User: The target is a cupin from Flavobacteriales: MSELENTTDNFKVGEQLVLENNEFKIWTIHLAAGESMPFHTHSKRYFWTALSAGKSISYYNDGSVLETQYEVNDVKYFSDLSDANFFTHNLENTGSTELIFMTVEFLKELDVENI

The starting nanobody is: EVQLLESGGGEVQPGGSLRLSCAASGFTFSESVMSWYRQAPGKQREWVSTIVSDGGTIYAESVKGRFTISRDNAKNTLYLQMSSLRAEDTAVYYCAKNNEIAIIGGEKLYRPAYWGQGTLVTVKP

Predicted starting complex, target first:
């Protein structure tokens, strides 16, 4: 419980880091029904891919609440995150299935000159 | 018309307690997602706690274990029980009603859409 709500400083955006190089991190999440991930901060561009169907609720530290229903192969990409544009949230599995995600976190900023 | 009317603010010594109330009208309160926010002088408004329609609650780290959000659907009233108050809790406290916004087919987003006038809580140094 001492780590509960230590959210702005928590950059662990998945459960298991399965690959890291100088370009990106790949995380996996396997969240059993009724389980939650703690609050964590996304400050780098990233996407997640849902590998299972199910549903979740996320609470944001700005007070927003997001309910999501997933289908297999759903993808969401966050392209404009930075140290100046970030968010902090948790993830709760509110369904009856295991939630499975692959998350790719990019470590390099997009170069404006190459767009 | 949505109306939110906070009450219960005042001055309190450190370690003291207060209960804030928010009387709500103009919407189906029992189905709503309700929140408390606060704003200290010179600072941005910050989220304190949220209660969803099924009774689930969540708290900002700075207040967890000291504050309890609750609702009385029969009275259309939202509460914030504050305990173990500290000087840094001094702020104007706001009741907020969240609206549901569907962003992408499988998503429902709730964000504050209506605010009360605020009630001042002062914790003496």

Where do they meet?

Expert: All structures and binding changes here are computed predictions, not observations. Numbering is sequential along each chain, rather than by an antibody scheme.

The binder's CDR3 runs alongside a target strand, with G106, K108 and Y110 making backbone hydrogen bonds to target Q69, E67 and V65. Binder E107 forms a salt bridge with target K76. In CDR2, I58 rests on target F39 and Y59, while framework Y37 and W47 meet the target around D62.

User: Assuming the E107K, L109Y design were built, would it beat the starting nanobody?

Expert: Probably not; it is predicted to fall far short. No reliable pose emerges. In CDR3, E107 pairs with target K76 and L109 lies against target L66. Lysine at 107 could repel K76, though either swap may be responsible.

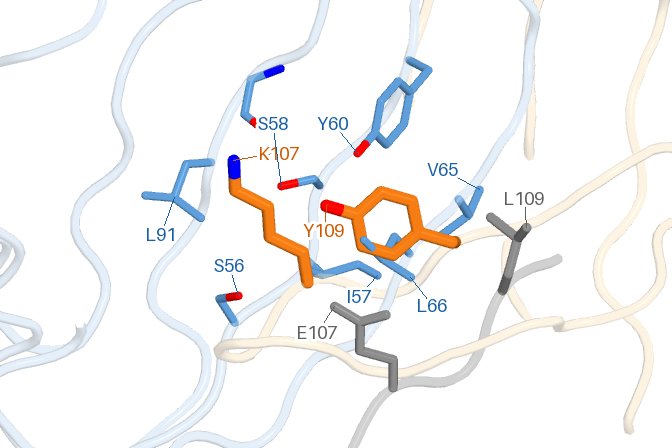
E107K and L109Y laid onto the earlier pose near target V65 and L66, with old side chains gray, new ones orange and target residues blue. Only one of the repeated predictions is pictured each time, with dashes for its possible hydrogen bonds; some don't hold up in repeat predictions, and the text doesn't count them.

User: Would one expect the V52W design to bind less well than the best design so far?

Expert: Yes, weaker binding is predicted. V52 in CDR2 only grazes target Y59. With tryptophan the binder's placement is uncertain, perhaps because the ring lacks room.

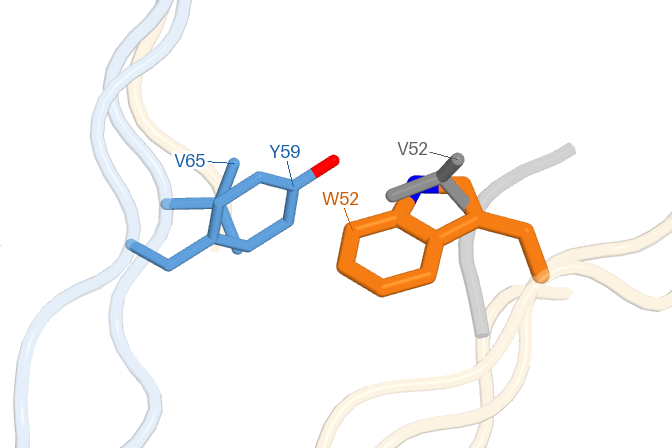
V52W with target Y59 and V65.

User: What are T50H and I58F together likely to do to binding?

Expert: Likely diminish it greatly. In CDR2, T50 brushes target G63 and V65, and I58 sits against target F39 and Y59. Two rings may crowd this surface, but there is no dependable pose to confirm that.

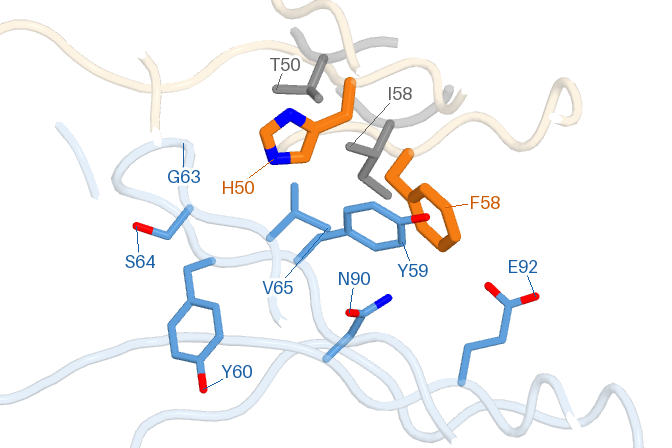
T50H and I58F with target Y59, G63 and V65.

User: Does E107D with L109S favour binding or disfavour it?

Expert: Neither, the prediction suggests. The shorter D107 loses target K76 and L66, but keeps T68 and hydrogen-bonds to the Q69 backbone. Binder S109 only skims target V65 and L66. Binder N98 gains a hydrogen bond to target G63's backbone, while binder R111 loses one to target S64. Gains and losses may cancel, and neither swap is kept.

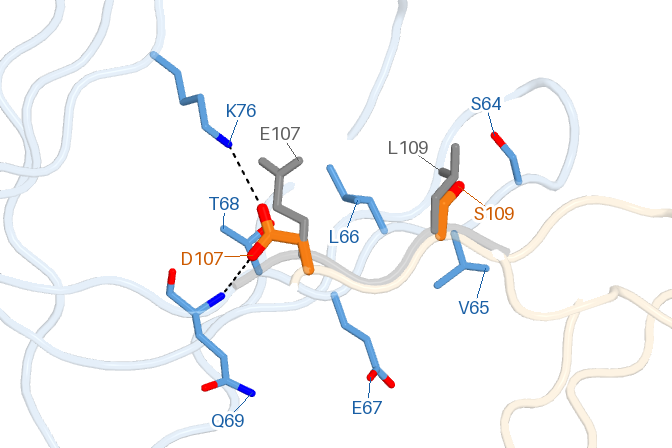
E107D and L109S with target L66, T68, Q69 and K76.

User: Would moving to the I58F, Y110M design improve our hit?

Expert: No, a large setback is predicted, with no trustworthy pose. Binder Y110 lies against target V65 and E67 and hydrogen-bonds to E67; methionine has neither its ring nor its hydroxyl. I58F also adds bulk beside target F39 and Y59, so the cause is unresolved.

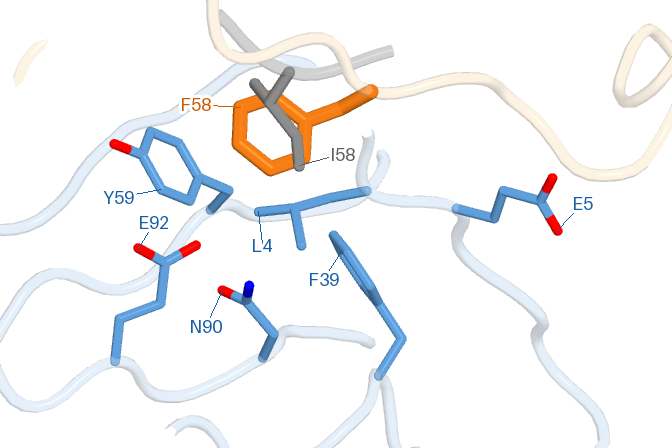
I58F with target F39 and Y59.

User: If the T50F, L109F design were built, would it beat the best design so far?

Expert: Probably not; it is expected to fall short, and its pose is unclear. Threonine's light touch on target G63 and V65, and leucine's fit against target L66, may leave little space for rings.

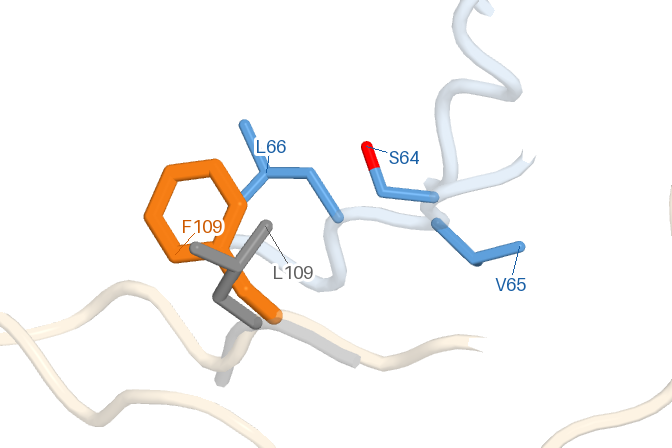
L109F with target S64, V65 and L66.

User: Is Y110V expected to give weaker binding?

Expert: Yes, much weaker binding is predicted, and no convincing pose remains. Valine could in principle keep the backbone bond to target V65, so the loss suggests that tyrosine's side chain matters, covering target V65 and bonding to E67.

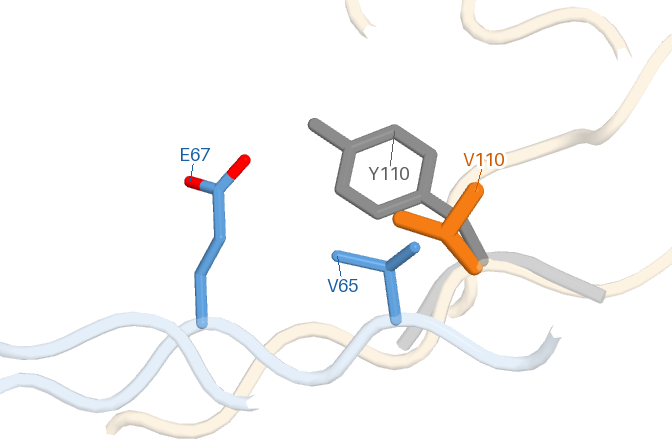
Y110V with target V65 and E67.

User: What's K108Y with L109G likely to do to binding?

Expert: Likely diminish it sharply. Binder K108 pairs with the backbone of target E67, and L109 covers target L66. The new design cannot be placed reliably. Glycine removes that cover and may loosen the strand, though the tyrosine could also contribute.

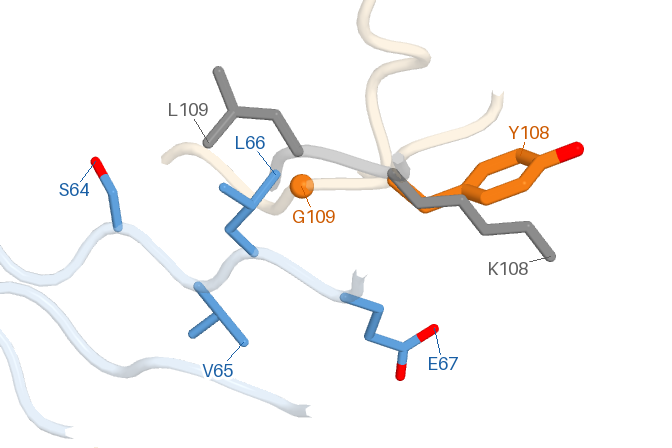
K108Y and L109G with target L66 and E67.

User: Does I58R with Y110V favour binding or disfavour it?

Expert: It strongly disfavours predicted binding, leaving no settled pose. Arginine brings charge to the contact with target F39 and Y59, and valine removes the ring lying on target V65 and E67. Y110V does badly alone, so arginine's share is unknown.

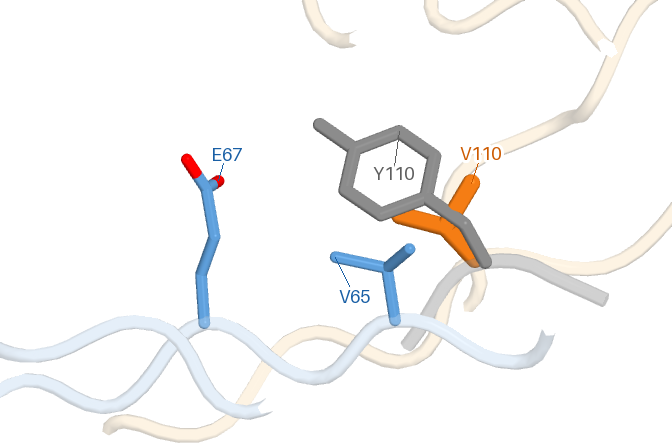
Y110V beside target V65 and E67.

User: Would trading the best design so far for the I103N design improve our hit?

Expert: Yes, a large improvement is predicted, and I103N is carried forward. Neither residue at this CDR3 position touches the target steadily. Binder N98 gains a hydrogen bond to target G63's backbone, but that also appears with E107D and L109S without benefit, so contacts don't fully explain the result. Asparagine may favour a loop shape suited to binding.

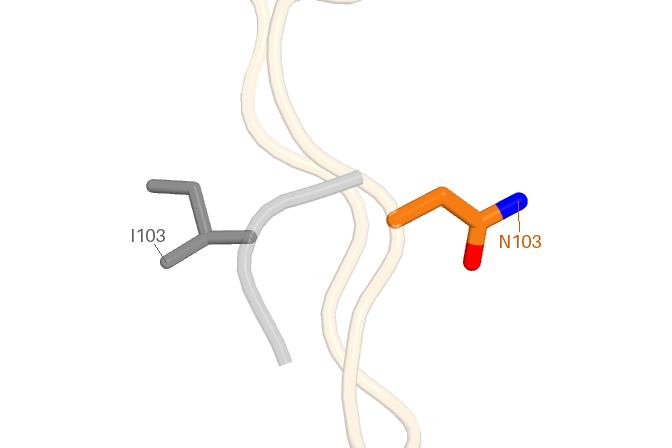
I103N, with the old binder laid onto the new pose and no target residue near enough to draw.

User: Assuming E107D and R111Y were added, would that beat the best design so far?

Expert: Probably not; predicted binding falls far short, with no clear pose. Binder E107 pairs with target K76, and binder R111 hydrogen-bonds to target S64. E107D is tolerated alongside L109S, which casts suspicion on R111Y without isolating it.

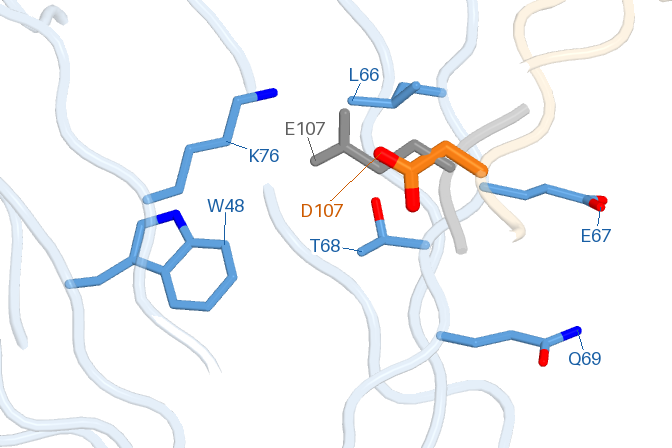
E107D with target L66, T68 and K76.

User: Would one expect the K108G design to bind less well?

Expert: Yes, far weaker binding is expected. The backbone bond to target E67 survives, so the contacts don't explain it. Glycine's flexibility may make the CDR3 strand costlier to hold in place.

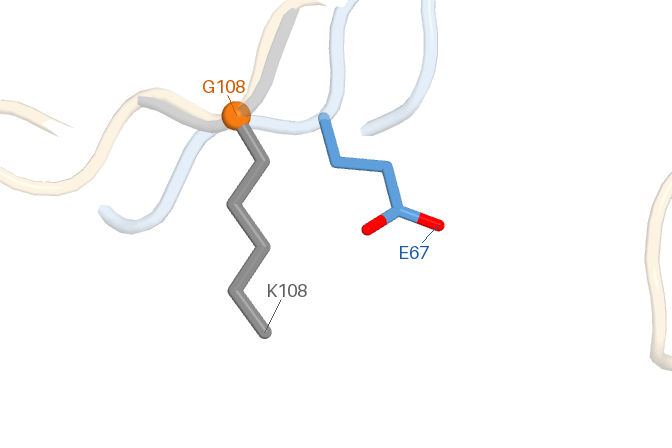
K108G with target E67.

User: What's T50Y likely to do to binding?

Expert: Likely diminish it greatly. Threonine lightly touches target Y59, G63 and V65, whereas tyrosine presses on target I57 and V65. The binder shifts, and its N98 loses the bond to target G63. The ring may gain contact by displacing its neighbours.

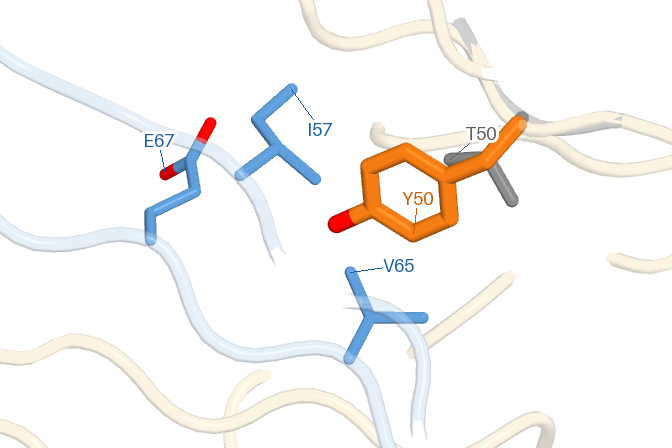
T50Y with target I57, V65 and E67, the old binder laid onto the new pose.

User: Does K108Y alone favour binding or disfavour it?

Expert: It is predicted to disfavour it heavily. Tyrosine keeps the backbone bond and adds packing against target E67, but binder N98 loses its bond to target G63. Since glycine also fares badly, lysine's charge may help near the acidic E67, although no salt bridge appears.

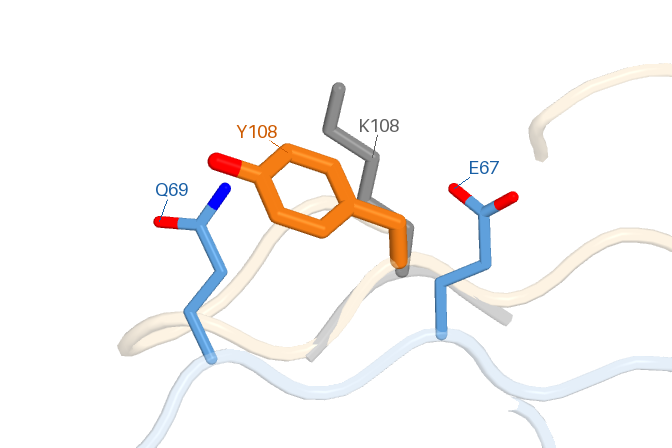
K108Y with target E67 and Q69.

User: Would switching to the N98L, L109V design improve our hit?

Expert: Yes, an improvement is predicted, and both CDR3 swaps are kept. L98 trades the hydrogen bond with target G63 for packing on V65, while V109 still meets target L66. The pose shifts: binder W47, T50 and V52 settle on target Y59, V65 and I57 respectively. Binder Y37 loses its bond to target D62, and W47 leaves target N61 and D62. Broader hydrophobic contact may explain the gain, but neither swap can take sole credit.

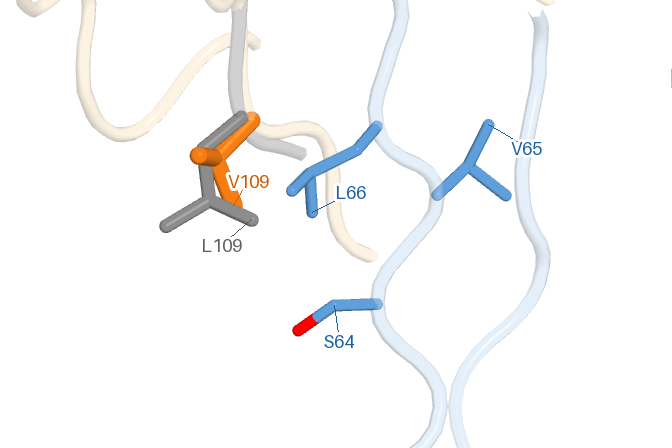
L109V with target S64, V65 and L66.

User: Assuming the V109L, P112V design were built, would it beat the best design so far?

Expert: Probably not; they are predicted to be about even, so neither swap is kept. Leucine, like valine, rests on target L66, and binder position 112 loses its faint touch on target G63. The pose shifts, restoring the framework contacts with target N61 and D62 but giving up those just gained by binder W47, T50 and V52. The two arrangements may be comparable.

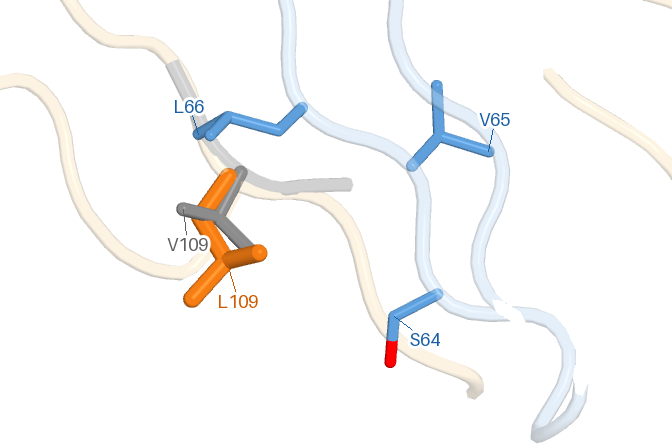
V109L with target S64, V65 and L66.

User: Is weaker binding expected with V52D and Y59H in the binder's CDR2?

Expert: Yes, weaker binding is predicted. V52 lies against target I57 and E67, whereas aspartate only grazes target Y59. The binder's own position 59 exchanges a faint contact with target N90 for one with N6. The pose shifts back toward target N61 and D62, costing binder W47 and T50 their packing on target Y59 and V65, and binder D54 its salt bridge with target K55. Repulsion between the new aspartate and target E67 is plausible, but unproven.

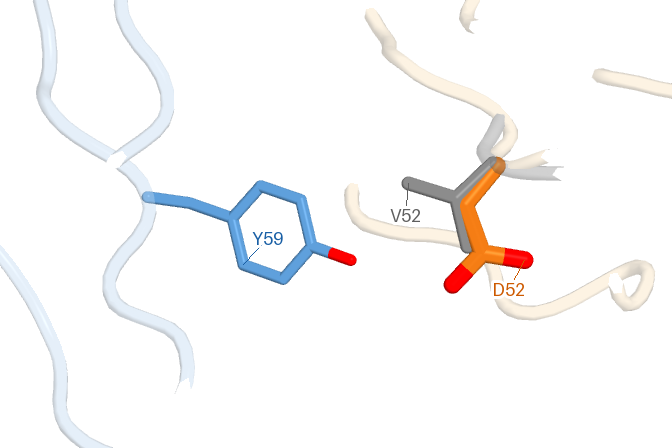
V52D with target Y59, the old binder laid onto the new pose.

User: Which design is best overall?

Expert: The one carrying N98L, I103N and L109V, predicted to bind far better than the start, with a confidently modelled interface: EVQLLESGGGEVQPGGSLRLSCAASGFTFSESVMSWYRQAPGKQREWVSTIVSDGGTIYAESVKGRFTISRDNAKNTLYLQMSSLRAEDTAVYYCAKLNEIANIGGEKVYRPAYWGQGTLVTVKP

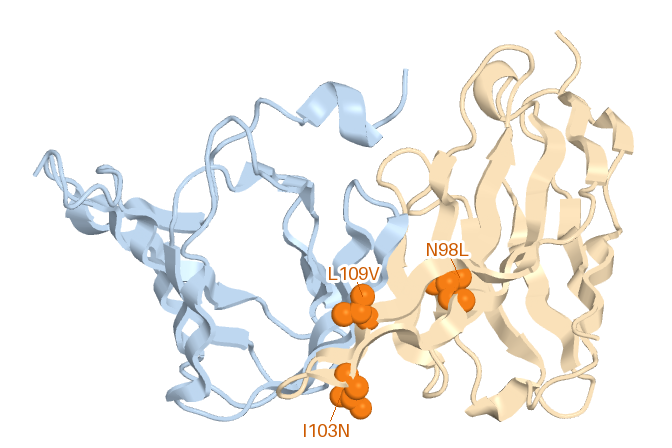
The final complex, with the target pale blue, the binder pale orange and the side chains changed by N98L, I103N and L109V as orange spheres.

User: What does this target want from a binder?

Expert: The predictions favour a CDR3 that pairs backbone to backbone with target V65, E67 and Q69. Along it, they favour an acid at 107 near target K76, lysine at 108, valine or leucine at 109 against target L66, and tyrosine at 110 bonding to target E67. Binder R111 adds a salt bridge to target D62 and a hydrogen bond to S64. Away from the contacts, asparagine is preferred to isoleucine at binder position 103.

Beside the strand, binder W47, T50, V52, I58 and L98 cover the largely hydrophobic patch of target F39, I57, Y59 and V65, with binder D54 reaching target K55.

In the binder, the predictions argue against rings at 50 and 52, glycine or tyrosine at 108, and replacing Y110. Designs with lysine at 107, aspartate at 52, larger residues at 58, rings or glycine at 109, or tyrosine at 111 also fare poorly, though that evidence comes only from paired swaps.